# Side-chain substitutions in a minibinder against a cyanobacterial DUF4242 protein

The starting design was a 69-residue minibinder that laid its β-sheet against a helix of the target, a DUF4242 domain-containing protein from Cyanobacteriota. All structures and binding outcomes described here were predicted, not measured.

Target sequence: MSLAIVETLADSPLTPESPTDTNLRVLACLAERNVTWRYSLLSRDRLRAICTFDAPDIESVRESYRKGGGIFSRIWAGELIQPQDIQPRRNPSMLKVIESTYPPFEQEEWNKISSRTLSCYAHRGIEWVRSYLSLDRTRVICELNAPDTQSIREAQHQAGVSFDRVWSATIVKP

Starting design: DRDRILSTLAFDLADPSRFDAREARRLLRAEYPDARLIRAAPQAAIFRLGRGTFFAFPYRGRLYFVLAQ

Backbone model:
Amino acid sequence: MSLAIVETLADSPLTPESPTDTNLRVLACLAERNVTWRYSLLSRDRLRAICTFDAPDIESVRESYRKGGGIFSRIWAGELIQPQDIQPRRNPSMLKVIESTYPPFEQEEWNKISSRTLSCYAHRGIEWVRSYLSLDRTRVICELNAPDTQSIREAQHQAGVSFDRVWSATIVKP
Amino acid sequence: DRDRILSTLAFDLADPSRFDAREARRLLRAEYPDARLIRAAPQAAIFRLGRGTFFAFPYRGRLYFVLAQ
């Protein structure tokens, strides 16, 4: 089984509580291909979602979205990265997502950037919950507990680490 | 071409934390007695009904059955 990430930017607000025919069609295609939905992160304006799955392979997920007519901007196989000691639990009132795209990093450079970033987070009360890293090491999605998105932007600027965007999230479970 | 949805059934789950293919089979066969289970997975089941296929899966505390061509 592989970890799969689907990023979606919707034309109109997503409504997970009232699934559309398209949503149901994609879910059925996923079920047909033995893909299990783990959970999703939904932006407060409901236009962005990060969906996580356990899948036999990434092509099972791609085909499910294509055949079901699902909306997506990116589909990739990933690796879960977590704090080594105690992983903070998600705090619903503080949950944030940061998206980043990079050239492939050497491991040493990644370690330096990560250490610097986490130090800047700690000074601002930002807790790292978990990250998803694409297998080609070019795309990172991080879950953070933070008081606001501005504190995350300030930490990134201080660390000298670029990012695409940061947003407040809610969890959508199966 | 993508499959078309021909019918959708939904049931509240007695235990929202559990999916049970045997219970799904029982529920579906109450409406469609000729439905046959052709695959069971931890979070899904697939049934054959004539030339059609029902896909059963849990979603947010409900059990959905989606009939596709």
């Amino acid at each position: 089984m592989s970890l799969a990430i689907v990023e979606t930017l919707a034309d109109s607000p997503l409504t997970p509580e009232s699934p559309t025919d398209t949503n149901l069609r994609v879910l059925a295609c996923l079920a047909e291909r033995n893909v299990t939905w783990r959970y999703s992160l939904l932006s407060r304006d409901r236009l962005r979602a990060i969906c996580t799955f356990d899948a036999p392979d990434i092509e099972s997920v791609r085909e499910s979205y294509r055949k079901g007519g699902g909306i997506f901007s990116r589909i990739w196989a990933g690796e879960l990265i977590q704090p080594q000691d105690i992983q903070p639990r998600r705090n619903p009132s503080m949950l944030k997502v940061i998206e980043s795209t990079y050239p492939p990093f050497e491991q040493e450079e990644w370690n330096k950037i990560s250490s610097r970033t986490l130090s800047c987070y700690a000074h601002r009360g930002i807790e790292w919950v978990r990250s998803y890293l694409s297998l080609d090491r070019t795309r990172v999605i991080c879950e953070l507990n933070a008081p606001d998105t501005q504190s995350i932007r300030e930490a990134q600027h201080q660390a000298g680490v670029s990012f695409d965007r940061v947003w407040s999230a809610t969890i959508v479970k199966p | 071409d993508r499959d078309r949805i021909l019918s959708t059934l939904a049931f509240d789950l007695a235990d929202p934390s559990r999916f049970d293919a045997r219970e799904a089979r029982r529920l579906l066969r109450a409406e469609y007695p000729d439905a046959r289970l052709i695959r069971a997975a931890p979070q899904a089941a697939i049934f054959r009904l004539g030339r059609g296929t029902f896909f059963a899966f849990p979603y947010r505390g409900r059990l959905y059955f989606v009939l596709a061509q």

The binder's fourth strand ran along the helix, with Phe55 against target Ala28 and Glu32, and Phe57 against target Leu24, Leu27 and Ala28. Further along, Tyr59 lay among target Pro19, Leu27 and Trp37 and hydrogen-bonded to the backbone of target Pro16. Neighbouring strands and loops supplied other contacts, including hydrogen bonds from binder Arg39 to the target backbone at Ala31 and Glu32.

## 1. Position 55

The first round changed binder phenylalanine 55 to valine, and predicted affinity increased greatly, making this variant the incumbent, or best design so far. Valine kept the ring's contacts with target Ala28 and Glu32. Binder Arg60 gained a hydrogen bond to the backbone of target Lys173, and binder Asp3 no longer lay near the similarly charged target Glu32. The smaller side chain may have let the sheet settle better against the helix.

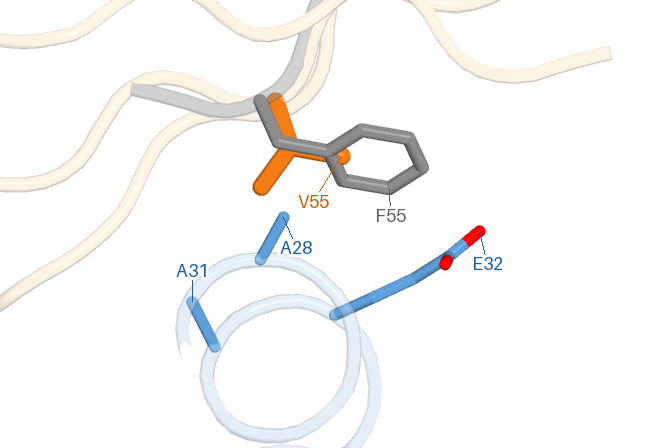
Phenylalanine 55 to valine beside target Ala28, Ala31 and Glu32, with the old side chain gray, the new one orange and target residues blue. In every panel, a dashed line is a polar contact in that particular model; some don't hold up in repeat predictions, and the text doesn't count them.

## 2. Positions 44 and 59

Changing binder alanine 44 to serine and tyrosine 59 to phenylalanine gave a design that ranked lower than the incumbent. Serine only grazed target Ala31. Phenylalanine kept the ring's contacts and added target Pro174, but lacked the hydroxyl that had bonded to target Pro16. Either loss could have been responsible.

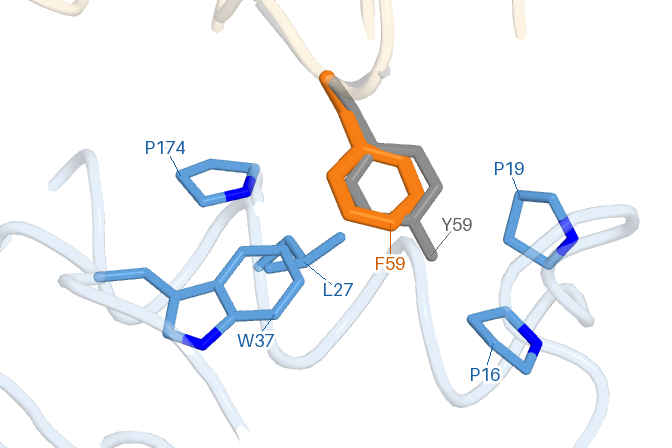
Tyrosine 59 to phenylalanine, with target Pro16, Pro19, Leu27, Trp37 and Pro174.

## 3. Position 55

With the substitution of binder valine 55 to tryptophan, the modelled interface deteriorated sharply. The indole touched target Ala28 and Glu32 and even hydrogen-bonded to the latter, but binder Val66 lost its contact with Ala28. Both aromatic residues fared much worse here than valine, suggesting limited room.

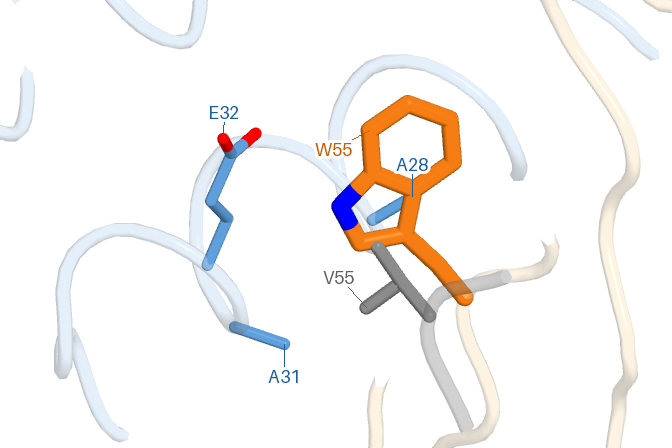
Valine 55 to tryptophan, with target Ala28, Ala31 and Glu32.

## 4. Position 59

The change of binder tyrosine 59 to glutamine was far inferior by the score. Glutamine preserved the hydrogen bond to target Pro16 and the contact with Trp37, but lost target Pro19 and Leu27. Binder Arg60 also lost its bond to target Lys173. A polar group alone apparently could not replace the ring's broad nonpolar surface.

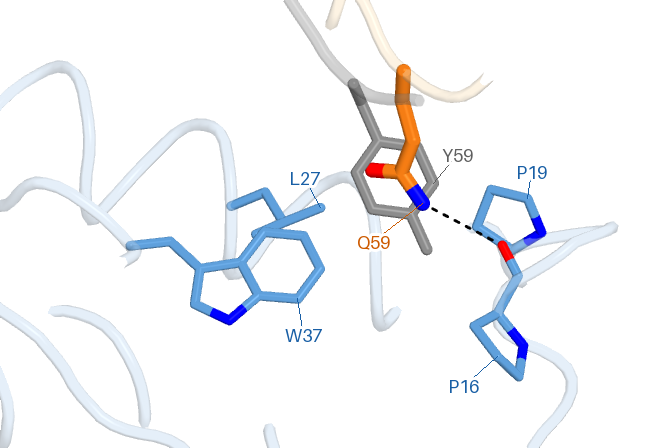
Tyrosine 59 to glutamine, with target Pro16, Pro19, Leu27 and Trp37.

## 5. Position 57

This round changed binder phenylalanine 57 to threonine, and predicted affinity decreased steeply. The ring had covered target Leu24, Leu27, Ala28 and Ala31, whereas threonine merely brushed Leu27 and Ala31. It was probably too short and too polar for this hydrophobic face of the helix.

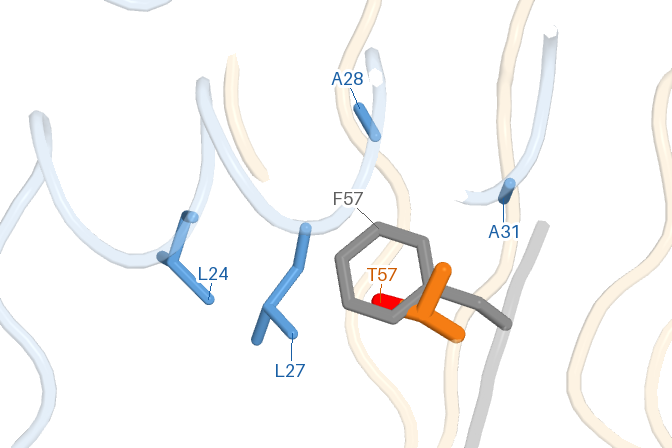
Phenylalanine 57 to threonine, with target Leu24, Leu27, Ala28 and Ala31.

## 6. Positions 59 and 64

A binder combining tyrosine 59 to phenylalanine with tyrosine 64 to phenylalanine ranked lower. Phe64 kept target Leu24 and added Pro19, but Phe59 could not hydrogen-bond to target Pro16, and binder Val55 lost contact with target Glu32. The parallel with round 2 suggested that the Tyr59 hydroxyl mattered, although neither round isolated it.

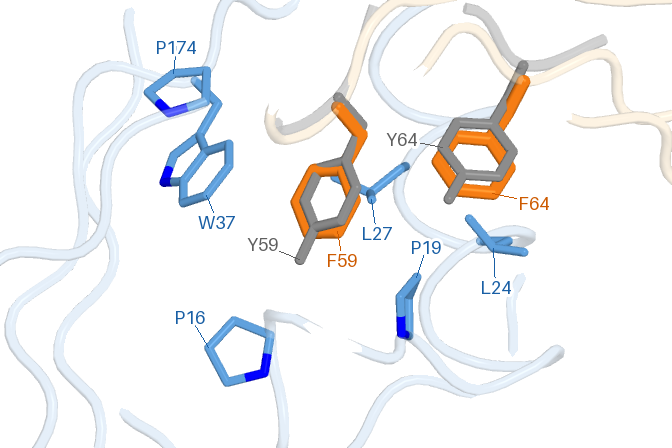
Tyrosines 59 and 64 to phenylalanine, with target Pro16, Pro19, Leu24, Leu27, Trp37 and Pro174.

## 7. Position 3

Changing binder aspartate 3 to glutamine left predicted affinity essentially unchanged, and the incumbent stayed. Neither residue made lasting contact with the target from this loop, which may explain why removing the charge mattered little.

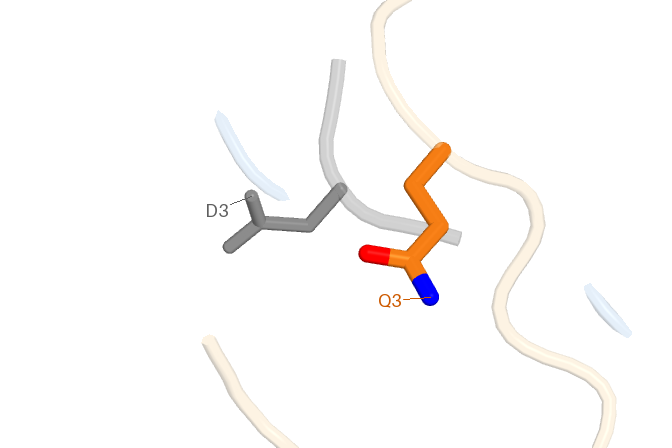
Aspartate 3 to glutamine, with the old binder laid onto the new pose and no target residue near enough to draw.

## 8. Positions 5 and 66

After the binder substitutions isoleucine 5 to aspartate and valine 66 to leucine, the modelled interface deteriorated. Position 5 had no persistent target contact in either design, while Leu66 kept target Ala28 and added Leu24. These contacts did not explain the decline. Aspartate generally suits β-strands poorly, but its effect could not be separated from leucine's.

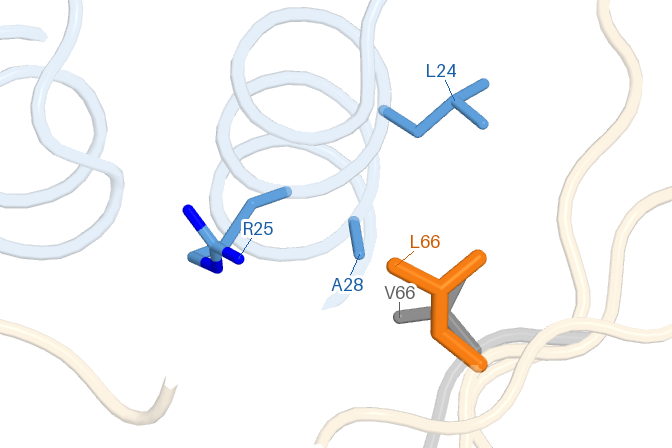
Valine 66 to leucine, with target Leu24, Arg25 and Ala28.

## 9. Positions 8 and 60

Changing binder threonine 8 to isoleucine and arginine 60 to glutamine increased predicted affinity, and both substitutions entered the incumbent. Threonine had only skimmed target Leu24, whereas isoleucine rested against it and Asp21. Gln60 kept the hydrogen bond to the backbone of target Lys173 but gave up target Pro174, which binder Tyr59 now touched. Some contacts with target Ala31 and Glu32 lapsed. The added nonpolar surface at position 8 may have helped, but neither substitution was tested alone.

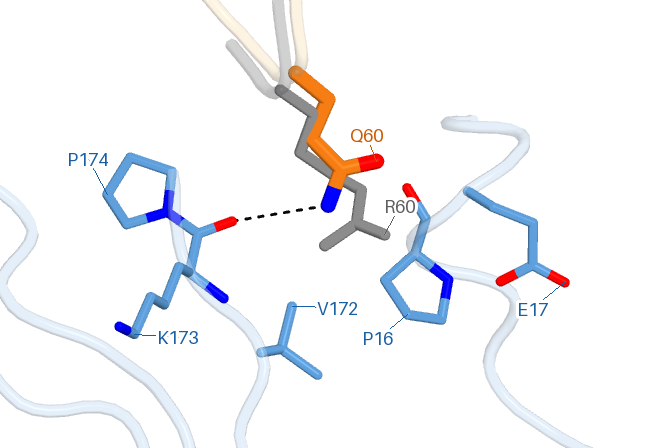
Arginine 60 to glutamine, with target Pro16, Glu17, Val172, Lys173 and Pro174.

## 10. Position 53

The substitution of binder threonine 53 to asparagine ranked about level with the incumbent and was not kept. Both short polar side chains scarcely reached target Glu32. Gains elsewhere, including a salt bridge from binder Asp1 to target Arg66, brought no evident benefit.

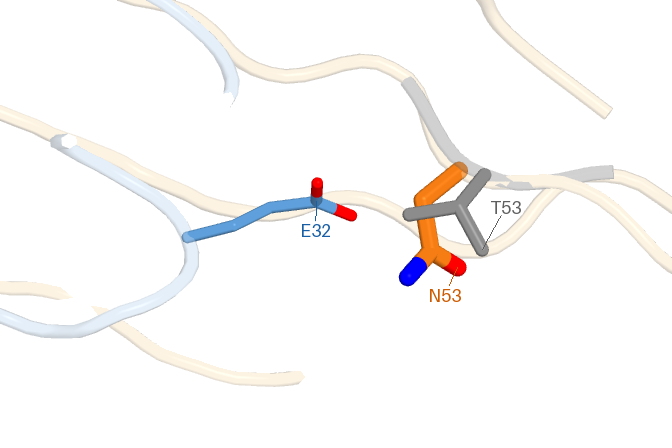
Threonine 53 to asparagine, with target Glu32.

## 11. Position 57

Changing binder phenylalanine 57 to tryptophan produced a design far inferior by the score. The indole met the same target residues, Leu24, Leu27 and Ala28, while binder Ile8 lost target Asp21 and binder Ala44 regained target Ala31. Such modest shifts hardly explained the size of the decline, though the larger ring may have fitted less comfortably.

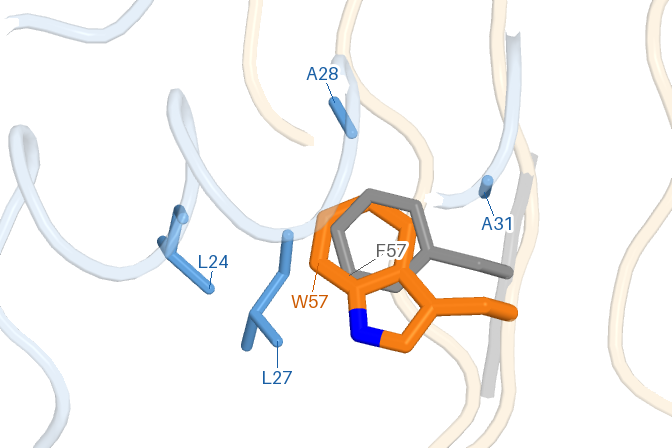
Phenylalanine 57 to tryptophan, with target Leu24, Leu27, Ala28 and Ala31.

## 12. Positions 5 and 57

This round paired binder isoleucine 5 to tryptophan with phenylalanine 57 to tryptophan, and the variant ranked far lower. In the incumbent, Ile5 touched target Arg25 and Phe57 covered the helix's hydrophobic face. The variant could not be placed reliably, so its contacts were unknown. Trp57 had already fared badly alone, leaving the role of Trp5 uncertain.

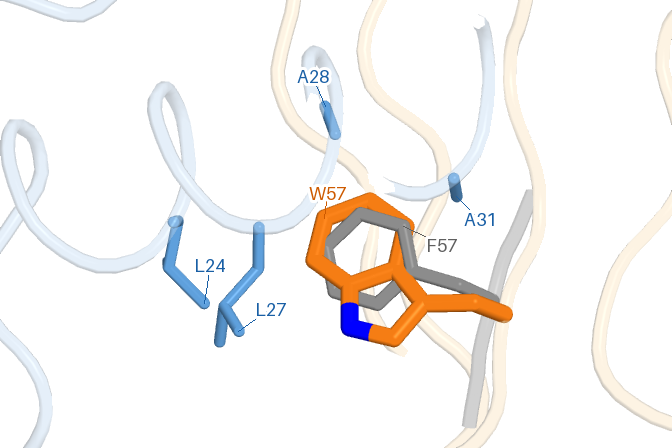
Phenylalanine 57 to tryptophan, shown near target Leu24, Leu27, Ala28 and Ala31.

## 13. Position 39

On changing binder arginine 39 to valine, predicted affinity decreased greatly. From the second strand, arginine had hydrogen-bonded to target Asn34 and the backbone of target Glu32. Valine's short hydrocarbon side chain cannot form such bonds, and no dependable binding arrangement emerged, suggesting that arginine helped anchor the binder.

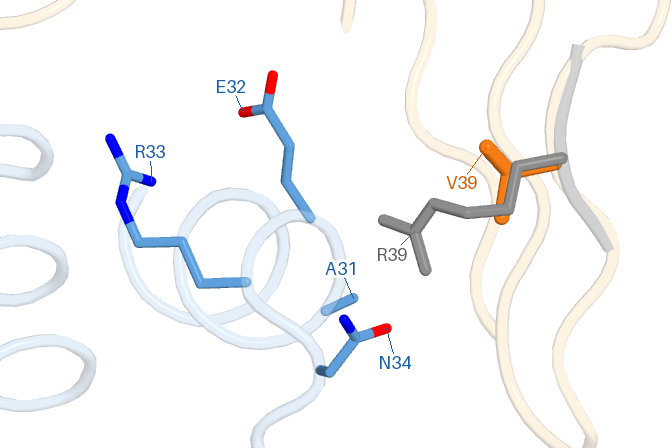
Arginine 39 to valine, with the variant laid onto the earlier design's pose beside target Ala31, Glu32, Arg33 and Asn34.

## 14. Position 68

The substitution of binder alanine 68 to leucine improved the modelled interface and was carried forward. Alanine, on the fifth strand, had made no consistent target contact, whereas leucine reached target Arg25. Arginine's aliphatic stem can accommodate a nonpolar neighbour, and this gain apparently outweighed contacts lost elsewhere with target Asp21, Glu32 and Pro174.

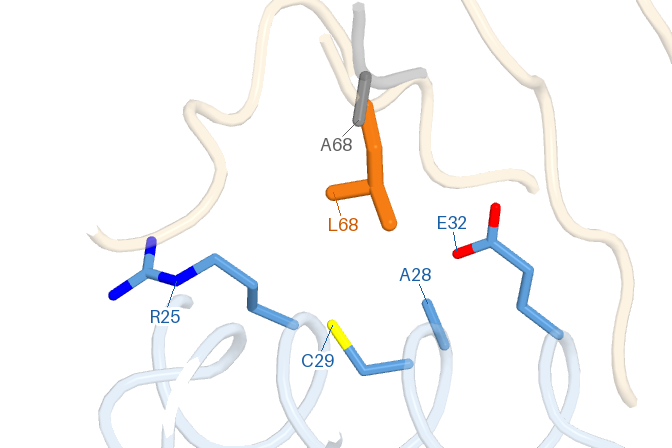
Alanine 68 to leucine, with target Arg25, Ala28, Cys29 and Glu32.

## 15. Position 53

The change of binder threonine 53 to tryptophan was superior by the score and gave a new incumbent. Tryptophan lay against target Glu32 and hydrogen-bonded to it, while binder Ile8, Ala44 and Val55 regained target Asp21, Ala31 and Glu32, respectively. Threonine and asparagine can also donate hydrogen bonds, so the indole's advantage probably lay in its reach and surface.

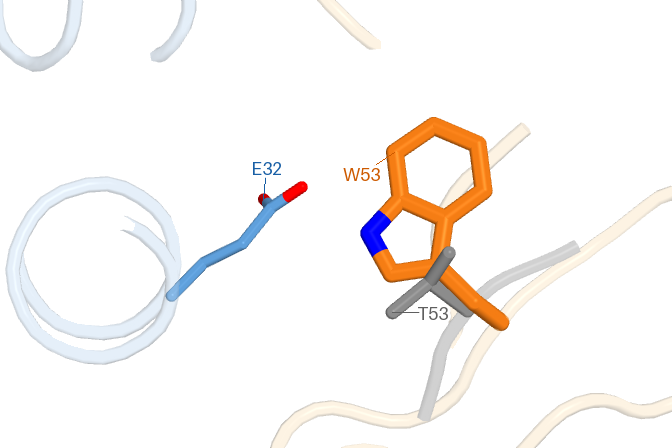
Threonine 53 to tryptophan, with target Glu32.

## 16. Position 3

Changing binder aspartate 3 to glutamate decreased predicted affinity. Both residues contacted target Lys67 and sat near the negative charge of target Glu32. Glutamate added a salt bridge with target Arg33 and a hydrogen bond from its own backbone to target Arg25. However, binder Ile8, Val66 and Leu68 lost target Asp21, Leu24 and Arg25, respectively, so the polar gains may have come at the expense of the sheet's fit.

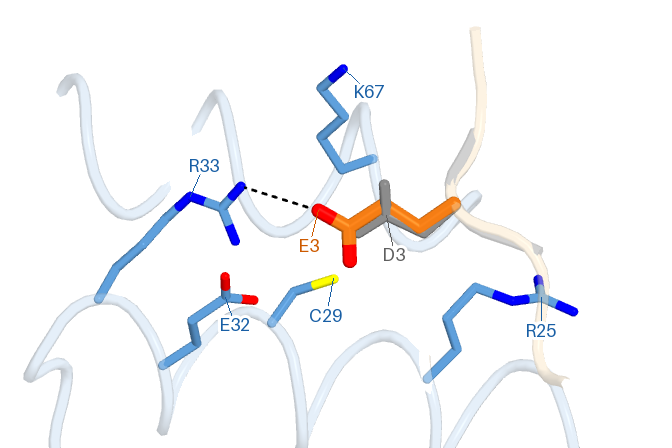
Aspartate 3 to glutamate, with target Arg25, Cys29, Glu32, Arg33 and Lys67.

## 17. Position 46

With the substitution of binder isoleucine 46 to histidine, the design ranked far lower. Both residues touched target Glu32 from the third strand, so the contacts offered no explanation. A nonpolar, β-branched side chain may have supported the sheet better.

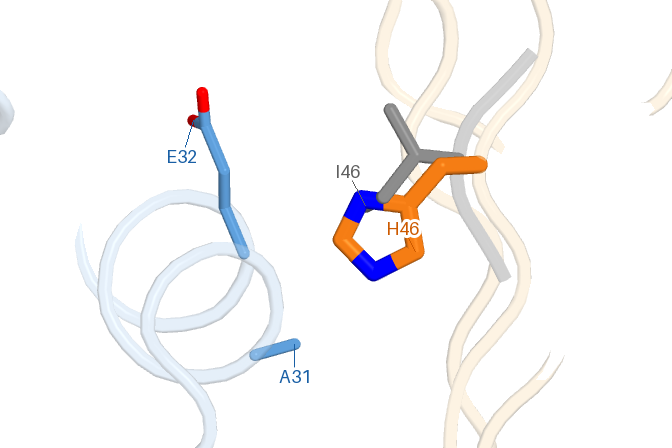
Isoleucine 46 to histidine, with target Ala31 and Glu32.

## 18. Positions 8 and 44

This round changed binder isoleucine 8 to serine and alanine 44 to glutamate, and the modelled interface deteriorated severely. Serine lost hold of target Asp21 and Leu24, while glutamate kept target Ala31 but brought a charge beside it. Binder Val55, Val66 and Leu68 also lost contacts along the helix. Either substitution, or both, could have caused the decline.

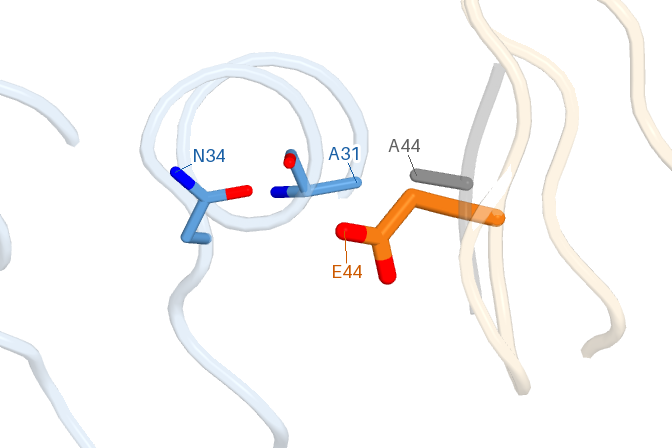
Alanine 44 to glutamate, with target Ala31 and Asn34.

## The final design and the target's preferences

The best design was the incumbent from round 15, which ranked far higher than the start and had a confidently predicted interface. It carried threonine 8 to isoleucine, threonine 53 to tryptophan, phenylalanine 55 to valine, arginine 60 to glutamine and alanine 68 to leucine.

Final design: DRDRILSILAFDLADPSRFDAREARRLLRAEYPDARLIRAAPQAAIFRLGRGWFVAFPYQGRLYFVLLQ

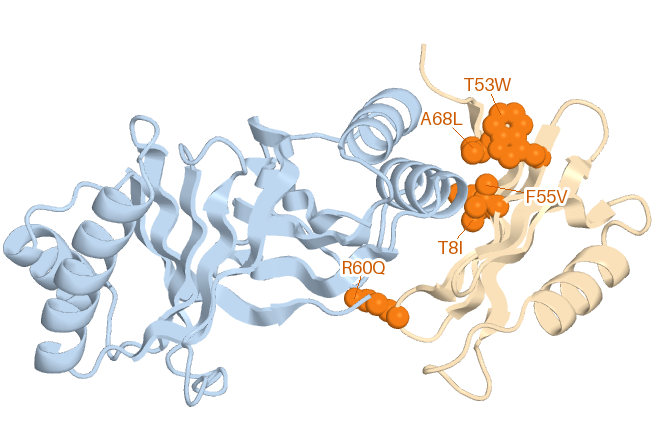
The whole final complex, with the target pale blue, the binder pale orange and side chains that differ from the start as orange spheres.

The predictions favored a sheet whose side chains matched the target helix in size and chemistry. At the centre, this meant a compact valine at binder position 55 opposite target Ala28, phenylalanine at 57 over target Leu24 and Leu27, and tyrosine at 59, offering both a ring and a hydroxyl. Binder Arg39 appeared to provide a polar anchor near the helix end, and isoleucine was strongly preferred to histidine at binder position 46.

Around this centre, the predictions favored greater reach, with binder Trp53 meeting target Glu32, binder Leu68 meeting target Arg25 and, less certainly, binder Ile8 meeting target Asp21 and Leu24. They disfavored aromatic bulk at binder position 55, a much smaller or larger residue at 57, loss of the ring at 59 and loss of the arginine at 39. Added salt bridges or hydrogen bonds did not in themselves raise predicted affinity, particularly when nonpolar contacts along the helix were lost in exchange.